Scientist: The surface this antibody Fv covers is mostly helical, with a hydrophobic patch bordered by acidic side chains. The target is a phosphopantetheine attachment site domain protein from Micromonosporaceae, possibly just one domain of it.

Target: MTTTTRTEIEIADWLTERVAYYLETPAEGVDRSAQLSDLGFDSVYAMTLSGDIEEWLNIEIDATVAWDHPTVLALAGYLHERLTGG

Starting design: VH: EVQLEESGGGLVTPGGSLRLSCAASGYTYIFLLESWVRQTPEKRLEWVAFILHPSGRKSYPDTVKGRFTISRDDAKNTLYLQMSSLQSEDTAMYYCTRLDGTGLQYWGRGTTLTVSS VL: QAVVTQESALTTSPGETVTLTCRSSTGAVLDRLVVNWVQEKPDHLFTGLIGATSNRIAGVPVRFSGSLIGGKAALTITGAQTEDEAIYFCALIDHKYPVFGGGTKLTVL

This is the structural model for those sequences.
Amino acid sequence: MTTTTRTEIEIADWLTERVAYYLETPAEGVDRSAQLSDLGFDSVYAMTLSGDIEEWLNIEIDATVAWDHPTVLALAGYLHERLTGG
Amino acid sequence: EVQLEESGGGLVTPGGSLRLSCAASGYTYIFLLESWVRQTPEKRLEWVAFILHPSGRKSYPDTVKGRFTISRDDAKNTLYLQMSSLQSEDTAMYYCTRLDGTGLQYWGRGTTLTVSS
Amino acid sequence: QAVVTQESALTTSPGETVTLTCRSSTGAVLDRLVVNWVQEKPDHLFTGLIGATSNRIAGVPVRFSGSLIGGKAALTITGAQTEDEAIYFCALIDHKYPVFGGGTKLTVL
């Protein structure tokens, strides 16, 4: 059980860095509103991103999270809700 | 081509310890998952450890948790499996594997561990 | 915990098309999972064939293809050859742990 004060903006920034890492592009080149699949983010990267999130935030999430919340901004919002209870 | 070569297998008595190594060569791709998989004498495949990258998150099944440790030496491009408190049920052929960014999985040739009195 | 089920054995003839399947106890196998196919030949030689459902490893003959059919992962061998006699494992991989099927023994007579 982990309590965190991370903001939605901090989560979005962190996700942006990770997506940039997987796509081998600068972080400022990641369109946070674009569908991750349109950026070239596939099932292998979604799998590893899910593990990255669990390790960073110490929560359990489904492997489907990047499809259910398919933009950096949507995913950040979802994760922030998970950490704050709603 | 990624080529993986395991070493360090052998004969160990129950309660013993052993470290397996897996040297990789020909590697130019981002790799996202590294693992140790064993094939038992009954021909079943079982994972025994893995690391996700870049997070470094490690996972183990309950059957080996607390006894086995996966680790990596980036400078040597080598994956390790440190095993302790070995039991006869750990007798198997041990393989290292890698999953690259395109989802392709590469296997080594394996190294044999026998745990016997 | 998921159980991955494969046919235990299949028999085919040279030149025939055969399809091996891989089913998960937790539901349909969708492209959200990483699906790999691995061939085992004597002596204990494992070779990756297909990753991410349909990506063929370099050097794997084009007669091997991977797909999703009816909620299952499928490995299809189009024009089977005698050297394709082997055991074929599927693996379903996610961020928590990989799960292997029990393997399908393919006999080519």
């Amino acid at each position: 059980m982990t309590t965190t004060t991370r903001t939605e903006i901090e989560i979005a920034d962190w996700l942006t860095e990770r997506v940039a890492y997987y796509l081998e592009t600068p972080a400022e080149g990641v369109d946070r509103s674009a569908q991750l699949s349109d950026l070239g983010f596939d099932s292998v990267y979604a799998m590893t991103l899910s593990g990255d999130i669990e390790e960073w935030l110490n929560i359990e999430i489904d492997a489907t999270v990047a499809w259910d919340h398919p933009t950096v901004l949507a995913l950040a919002g979802y994760l922030h809700e998970r950490l704050t209870g709603g | 081509e990624v080529q993986l070569e395991e070493s360090g297998g052998g004969l160990v008595t129950p309660g013993g310890s052993l470290r397996l190594s897996c040297a990789a060569s020909g590697y130019t791709y981002i790799f996202l998952l590294e693992s140790w998989v064993r094939q038992t004498p009954e021909k079943r495949l079982e994972w025994v450890a893995f690391i996700l990258h870049p997070s470094g998150r490690k996972s183990y099944p309950d059957t080996v948790k607390g006894r086995f440790t996966i680790s990596r030496d980036d400078a040597k491009n080598t994956l390790y499996l440190q095993m302790s408190s070995l039991q006869s049920e750990d007798t198997a052929m041990y393989y290292c594997t890698r999953l690259d960014g395109t989802g392709l999985q590469y296997w080594g040739r394996g190294t044999t561990l026998t745990v016997s009195s | 915990q998921a159980v991955v089920t494969q046919e235990s054995a299949l028999t085919t003839s040279p030149g025939e098309t055969v399809t091996l399947t891989c089913r998960s106890s937790t539901g349909a196998v969708l492209d959200r999972l990483v699906v790999n196919w691995v061939q085992e030949k004597p002596d204990h030689l494992f070779t990756g064939l297909i990753g991410a459902t349909s990506n063929r490893i370099a050097g794997v003959p084009v007669r091997f293809s991977g797909s999703l059919i009816g909620g299952k992962a499928a490995l299809t061998i189009t024009g089977a050859q005698t050297e394709d006699e082997a055991i074929y494992f599927c693996a379903l991989i996610d961020h928590k742990y990989p799960v292997f099927g029990g393997g399908t023994k393919l006999t080519v007579l």

Where do the two meet?

Colleague: Heavy Leu32 lies against the target's Tyr22, Val44, Tyr45 and Thr48, and light His95 spans target residues from Met47 to Ala63. Numbering is sequential along each chain. All structures and binding outcomes here are predictions from modelling, not measurements.

Scientist: Does heavy p.Pro54Ala + light p.Asn55Lys strengthen binding?

Colleague: Yes, predicted binding is much stronger, making this the running best. Heavy Ala54 keeps proline's contact with the target's Tyr21 and trades Tyr22 for Arg18. Light position 55, previously without a steady contact, now forms a salt bridge to the target's Asp42. That charge pair plausibly helps, though the two substitutions aren't tested separately.

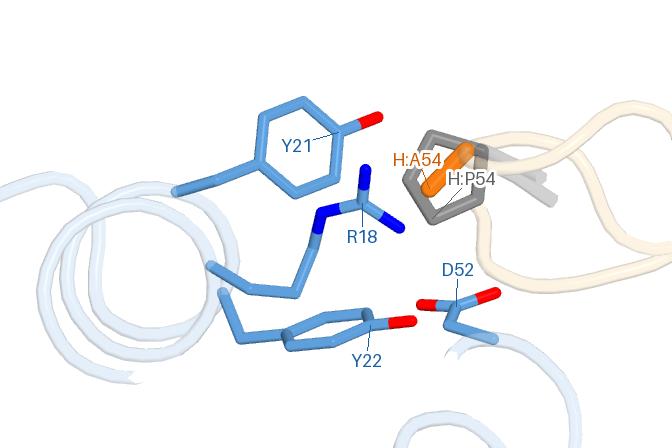
Heavy p.Pro54Ala near target Arg18, Tyr21 and Tyr22, with the old side chain gray, the new orange and the target blue. These views use one predicted model apiece and draw its polar contacts as dashes; some don't hold up in repeat predictions, and the text doesn't count them.

Scientist: Is complex formation favoured or disfavoured by heavy p.Tyr29Phe + p.His53Ser?

Colleague: Neither; the prediction is about the same, so the running best stays. Heavy position 29 has no steady contact either way, and serine gives up only histidine's glancing touch on the target's Tyr21.

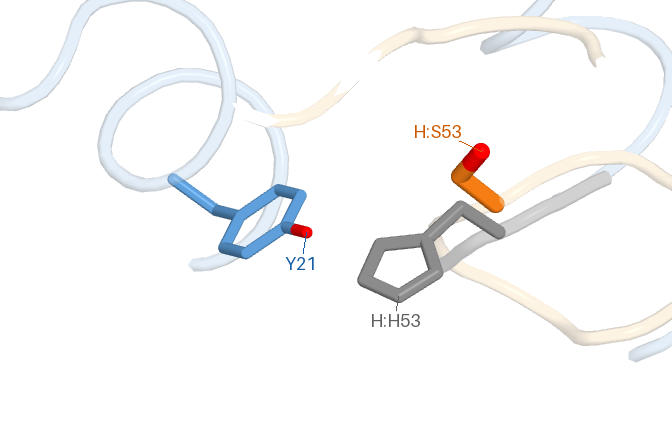
Heavy p.His53Ser near target Tyr21.

Scientist: What's the likely effect of heavy p.Ile30Arg + light p.Asp31Glu + light p.Ile93Gln?

Colleague: Likely a gain, and all three carry forward. Heavy Ile30 rests on the target's Tyr21 and Glu24, whereas arginine pairs its positive charge with Glu24. Light Gln93 meets the target's Met47 more fully, and light Glu31 grazes Trp67 as well as Ser43. Together these apparently outweigh losses elsewhere, including light Arg32's salt bridge to the target's Asp68.

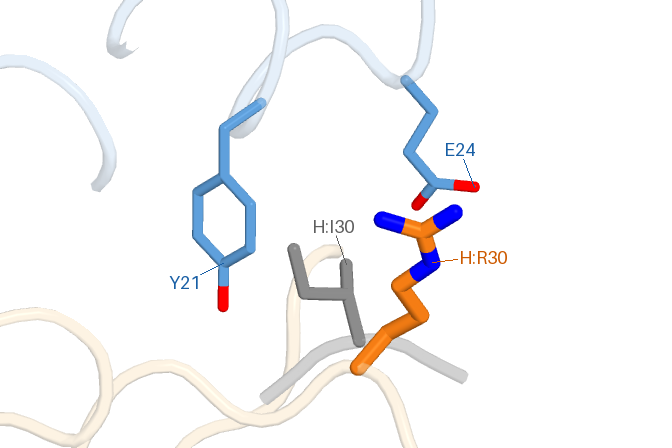
Heavy p.Ile30Arg near target Tyr21 and Glu24.

Scientist: Does heavy p.Leu52Arg + p.Gly101Pro + p.Thr102Ile cost us anything?

Colleague: Yes, a large predicted loss, so we drop it. Heavy Arg52 sits on the target's Gly51, as leucine does, without finding a salt bridge. Heavy Pro101 swaps a backbone hydrogen bond to the target's Tyr45 for packing, and Ile102 merely brushes the target's Val44. Heavy Ser55 also loses its hydrogen bond to the target's Asp52, bonding to Glu55 instead. The arginine may be disturbing its loop.

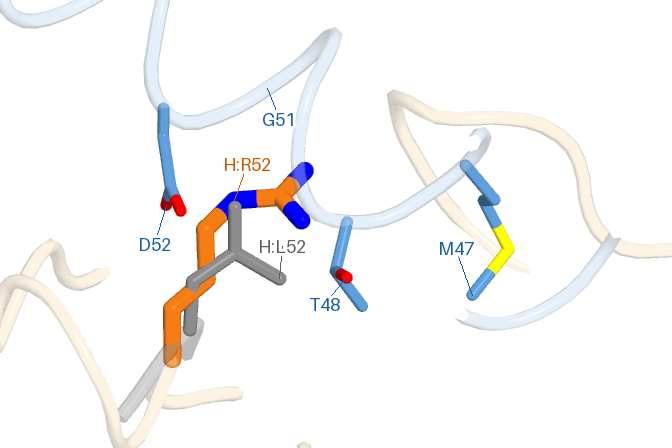
Heavy p.Leu52Arg near target Thr48, Gly51 and Asp52.

Scientist: Does heavy p.Ser55Arg + light p.His95Glu retain, exceed or fall short of the running best's binding?

Colleague: It falls far short in the prediction, with no reliable placement on the target. In the running best, heavy Ser55 hydrogen-bonds to the target's Asp52, and light His95 to Glu54 and the Ile61 backbone. Glutamate could repel Glu54, and arginine may not fit serine's space.

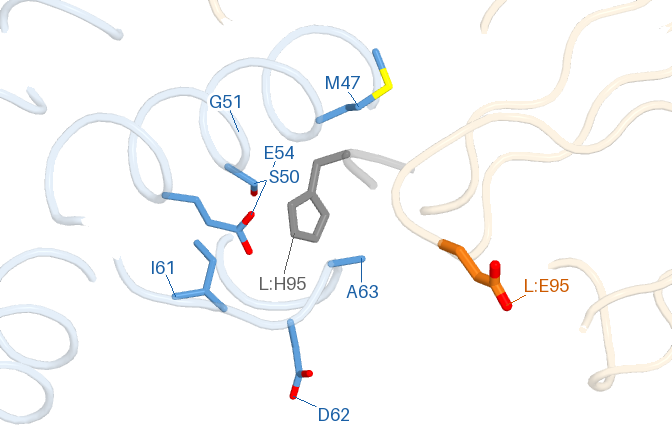
Light p.His95Glu, laid onto the earlier design's pose, near target Met47, Glu54 and Ile61.

Scientist: Does heavy p.Leu52Thr + light p.His95Leu strengthen binding?

Colleague: No, predicted binding is far weaker, and the pose is again uncertain. Leucine's side chain cannot make light His95's hydrogen bonds, and threonine may not reach the target's Gly51 from heavy position 52. Both an acidic and a hydrophobic replacement for His95 accompany large losses, suggesting its polar ring matters, though neither comes alone.

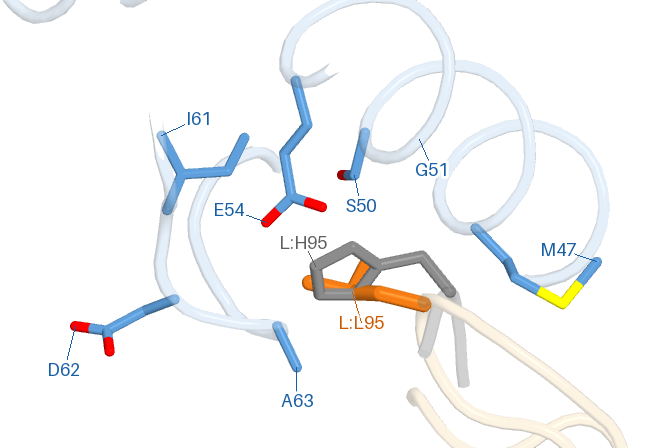
Light p.His95Leu near target Met47, Glu54 and Ile61.

Scientist: Is the complex favoured or disfavoured by heavy p.Ala54Leu + light p.Gln93Ile?

Colleague: Disfavoured in the model, so alanine and glutamine stay. Heavy Leu54 touches the target's Arg18 as well as Tyr21, and light position 93 meets the target's Met47 either way. These contacts don't explain the loss.

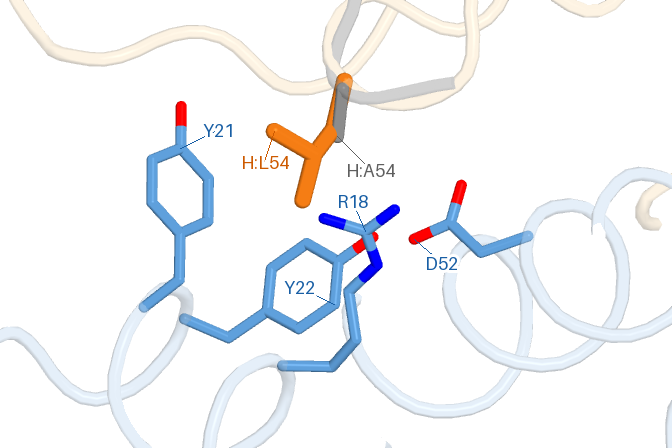
Heavy p.Ala54Leu near target Arg18 and Tyr21.

Scientist: What's the likely effect of heavy p.Phe31Tyr + p.Gly103Trp?

Colleague: Likely a large loss, and neither is kept. Heavy Tyr31 adds only a faint touch on the target's Tyr21. Heavy Trp103 presses on the target's Val44, which glycine only skims, while heavy Leu32 loses Thr48 and light His95 loses Gly51. The bulky ring may shift the antibody's seating.

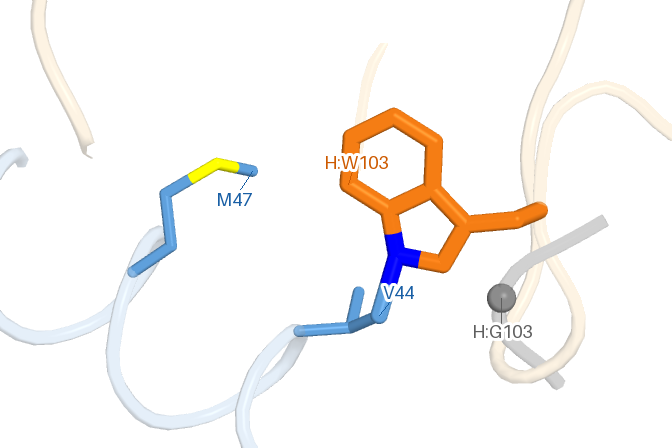
Heavy p.Gly103Trp near target Val44 and Met47.

Scientist: Does heavy p.Arg57Tyr + p.Gly101Pro cost us any binding?

Colleague: No, it gains predicted binding and becomes the running best. Heavy Tyr57 covers the target's Gly51, Glu54 and Glu55 as arginine does, with a hydrogen bond to Glu54 replacing the salt bridge. Heavy Pro101 again trades its backbone hydrogen bond for packing on the target's Tyr45, a natural partner for its ring. Proline is therefore unlikely to explain the fourth step's loss by itself.

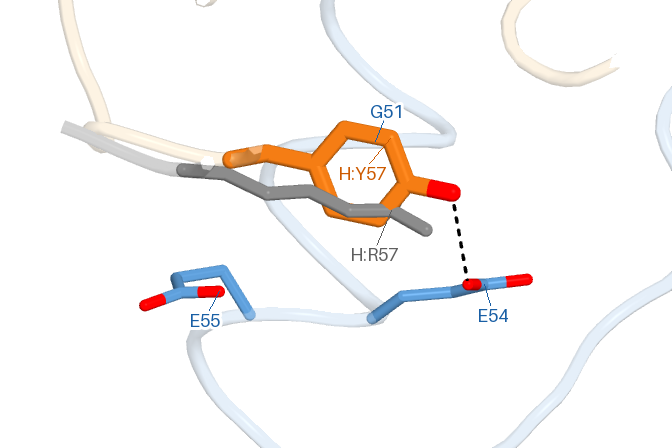
Heavy p.Arg57Tyr near target Gly51, Glu54 and Glu55.

Scientist: How does heavy p.Tyr29Ser + heavy p.Leu52Met + light p.Arg32Lys compare with the running best?

Colleague: It falls short in predicted binding and is set aside. Heavy Met52 adds the target's Met47 to leucine's contacts with Thr48 and Gly51. Light Lys32 keeps arginine's contacts with the target's Thr64 and Trp67, and heavy position 29 still has no steady partner. Heavy Arg30 loses packing on the target's Tyr21, but the cause of the decline is unclear.

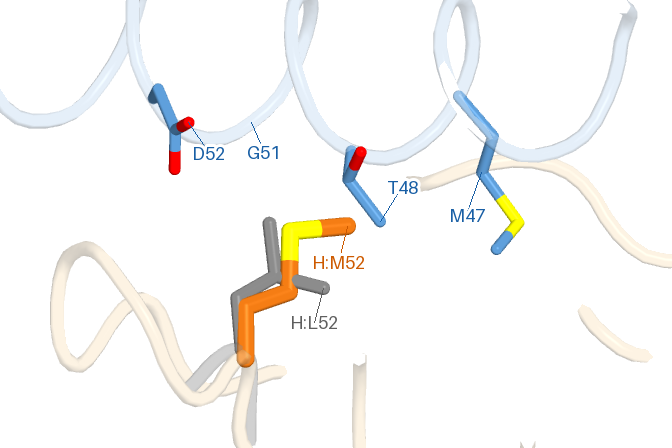
Heavy p.Leu52Met near target Met47, Thr48 and Gly51.

Scientist: Does light p.Arg32Lys + p.Tyr97Ala strengthen binding?

Colleague: No, predicted binding stays about the same, and the running best stands. Either long basic side chain at light position 32 lies on the target's Thr64 and Trp67, while light position 97 makes no steady contact. The lysine thus seems an unlikely cause of the previous loss.

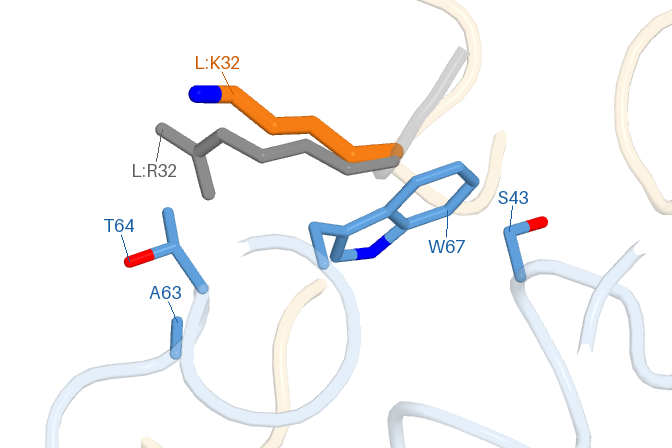
Light p.Arg32Lys near target Thr64 and Trp67.

Scientist: Is the complex favoured or disfavoured by heavy p.Tyr57Phe + light p.Lys55Ser + light p.Asp94Glu?

Colleague: Strongly disfavoured in the prediction, so none is kept. Heavy Phe57 preserves the packing but lacks the hydroxyl that bonds to the target's Glu54. Light Ser55 loses the salt bridge to the target's Asp42, and light Glu94 has less contact with Ala63 than aspartate does. Leaving two target carboxylates with fewer partners probably hurts.

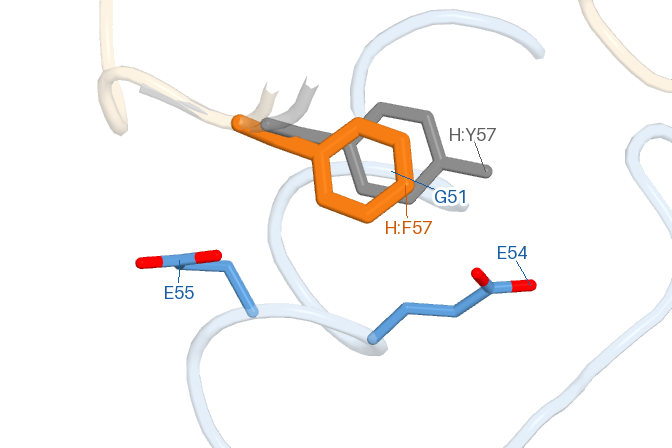
Heavy p.Tyr57Phe near target Gly51, Glu54 and Glu55.

Scientist: What's the likely effect of heavy p.Arg30Trp + p.Ser55Lys?

Colleague: Likely a large loss, with no dependable pose. In the running best, heavy Arg30 pairs with the target's Glu24 and hydrogen-bonds to the backbone of Tyr21 and Tyr22, a network tryptophan cannot reproduce. Lysine, like arginine earlier, may be too long for heavy Ser55's place beside the target's Asp52 and Glu55, despite the complementary charge.

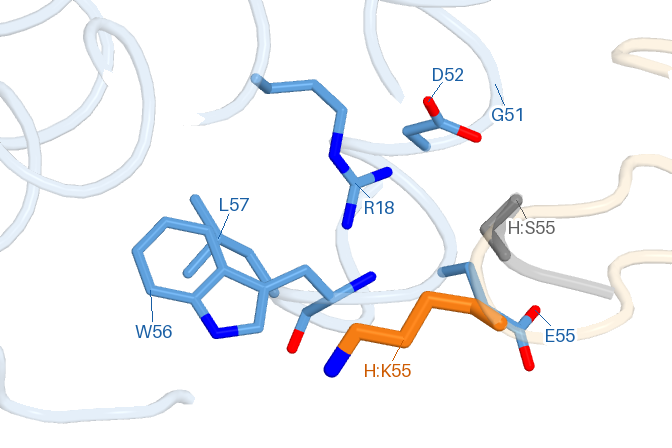
Heavy p.Ser55Lys, laid onto the earlier design's pose, near target Asp52 and Glu55.

Scientist: Does light p.Glu31Asp + p.Val34Asn cost us anything?

Colleague: Yes, predicted binding drops, so both are left out. Light Val34 contacts the target's Ser43, Val44 and Met47, whereas asparagine keeps only Val44. The shorter light Asp31 no longer grazes the target's Trp67. A polar amide probably suits that hydrophobic patch less well than valine.

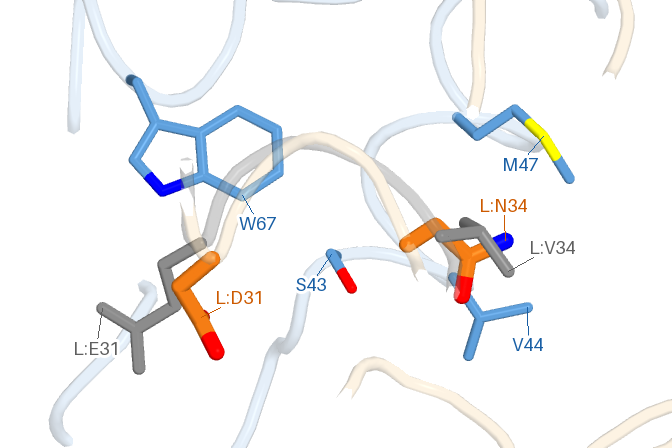
Light p.Val34Asn + p.Glu31Asp near target Ser43, Val44, Met47 and Trp67.

Scientist: Does heavy p.Leu52Met + light p.Pro98Ala retain, exceed or fall short of the running best?

Colleague: It exceeds it in predicted binding and takes its place. Flexible heavy Met52 again reaches the target's Met47 as well as Thr48 and Gly51. Light position 98 has no steady contact either way, though it could affect loop shape. Since methionine is tolerated here, suspicion for the tenth step's loss shifts to heavy p.Tyr29Ser, perhaps through lost aromatic support for its loop.

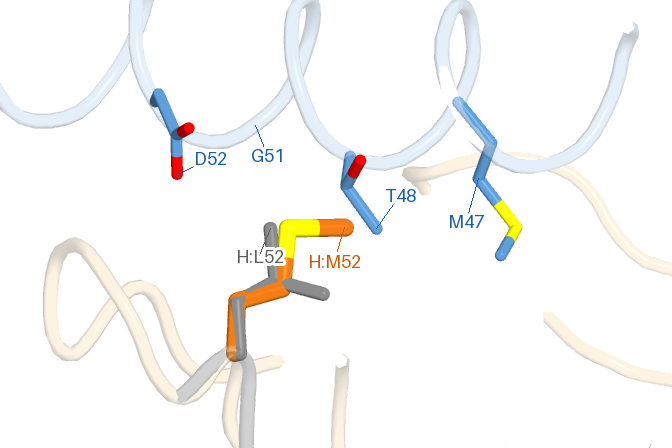
Heavy p.Leu52Met near target Met47, Thr48 and Gly51.

Scientist: Does heavy p.Tyr57Leu + p.Leu99Arg strengthen binding?

Colleague: No, predicted binding is much weaker, and the running best holds. Heavy Leu57 keeps only the target's Gly51, losing both glutamates and the hydrogen bond. Heavy Arg99 still touches the target's Val44, but brings a charge to a hydrophobic spot. Either could be costly.

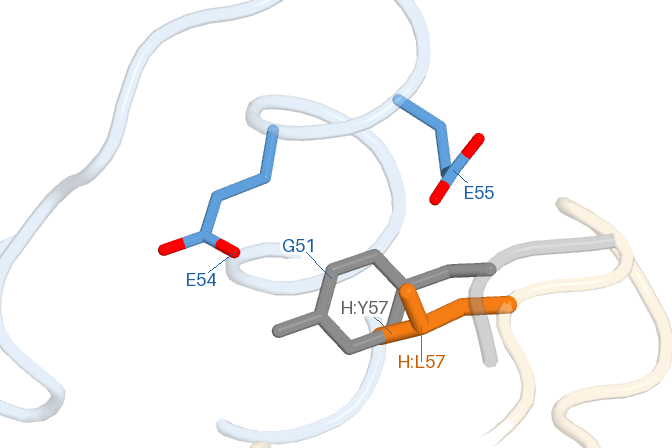
Heavy p.Tyr57Leu near target Gly51, Glu54 and Glu55.

Scientist: Is the complex favoured or disfavoured by light p.Asp94Val + p.Lys96Leu?

Colleague: Heavily disfavoured in the model, which cannot place this variant with confidence. In the running best, light Asp94 rests on the target's Ala63, while light Lys96 pairs with Glu54 and hydrogen-bonds to the Ile61 backbone. Leucine's side chain can do neither, which may unseat the loop.

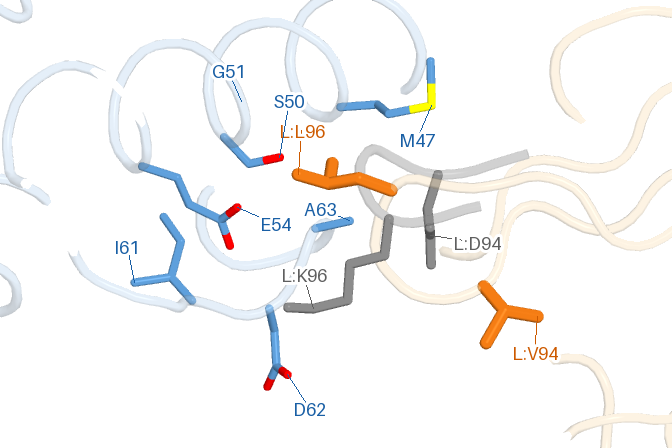
Light p.Lys96Leu + p.Asp94Val near target Glu54, Ile61 and Ala63.

Scientist: Which design is best overall?

Colleague: The one from the fifteenth step, with a confidently modelled interface and far stronger predicted binding than the start. It carries heavy p.Ile30Arg + p.Leu52Met + p.Pro54Ala + p.Arg57Tyr + p.Gly101Pro and light p.Asp31Glu + p.Asn55Lys + p.Ile93Gln + p.Pro98Ala.

Final design: VH: EVQLEESGGGLVTPGGSLRLSCAASGYTYRFLLESWVRQTPEKRLEWVAFIMHASGYKSYPDTVKGRFTISRDDAKNTLYLQMSSLQSEDTAMYYCTRLDPTGLQYWGRGTTLTVSS VL: QAVVTQESALTTSPGETVTLTCRSSTGAVLERLVVNWVQEKPDHLFTGLIGATSKRIAGVPVRFSGSLIGGKAALTITGAQTEDEAIYFCALQDHKYAVFGGGTKLTVL

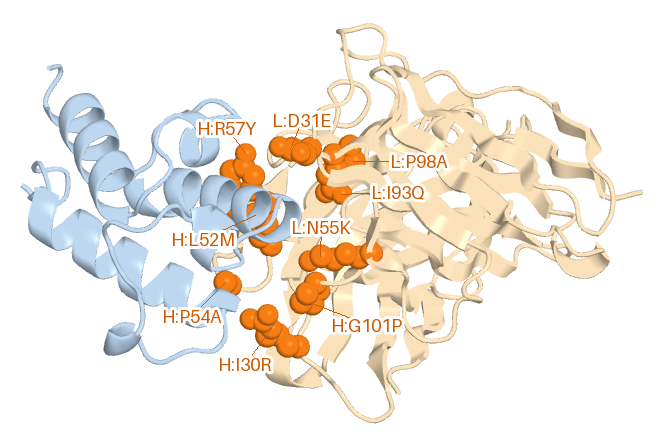
The whole final complex, with the target pale blue, the binder pale orange and side chains that differ from the start as orange spheres.

Scientist: So what does this target want from a binder?

Colleague: The predictions favour well-placed partners for its acidic residues, although substitutions come in groups and individual credit is inferred. Heavy Arg30, light Lys55 and light Lys96 supply positive charges for the target's Glu24, Asp42 and Glu54, respectively. Heavy Tyr57 and light His95 offer Glu54 hydrogen-bonding rings, and small, polar heavy Ser55 serves Asp52.

Over the target's patch from Val44 to Thr48, they favour moderate-sized hydrophobic side chains: heavy Leu32, Met52, Leu99 and Pro101, and light Val34, with light Gln93 also lying on Met47.

They argue against adding positive charge indiscriminately, since basic residues at heavy positions 52, 55 and 99 all accompany large predicted losses. They also discourage extra bulk at heavy positions 54 and 103, and stripping the polar groups from heavy positions 30 and 57 or light positions 95 and 96.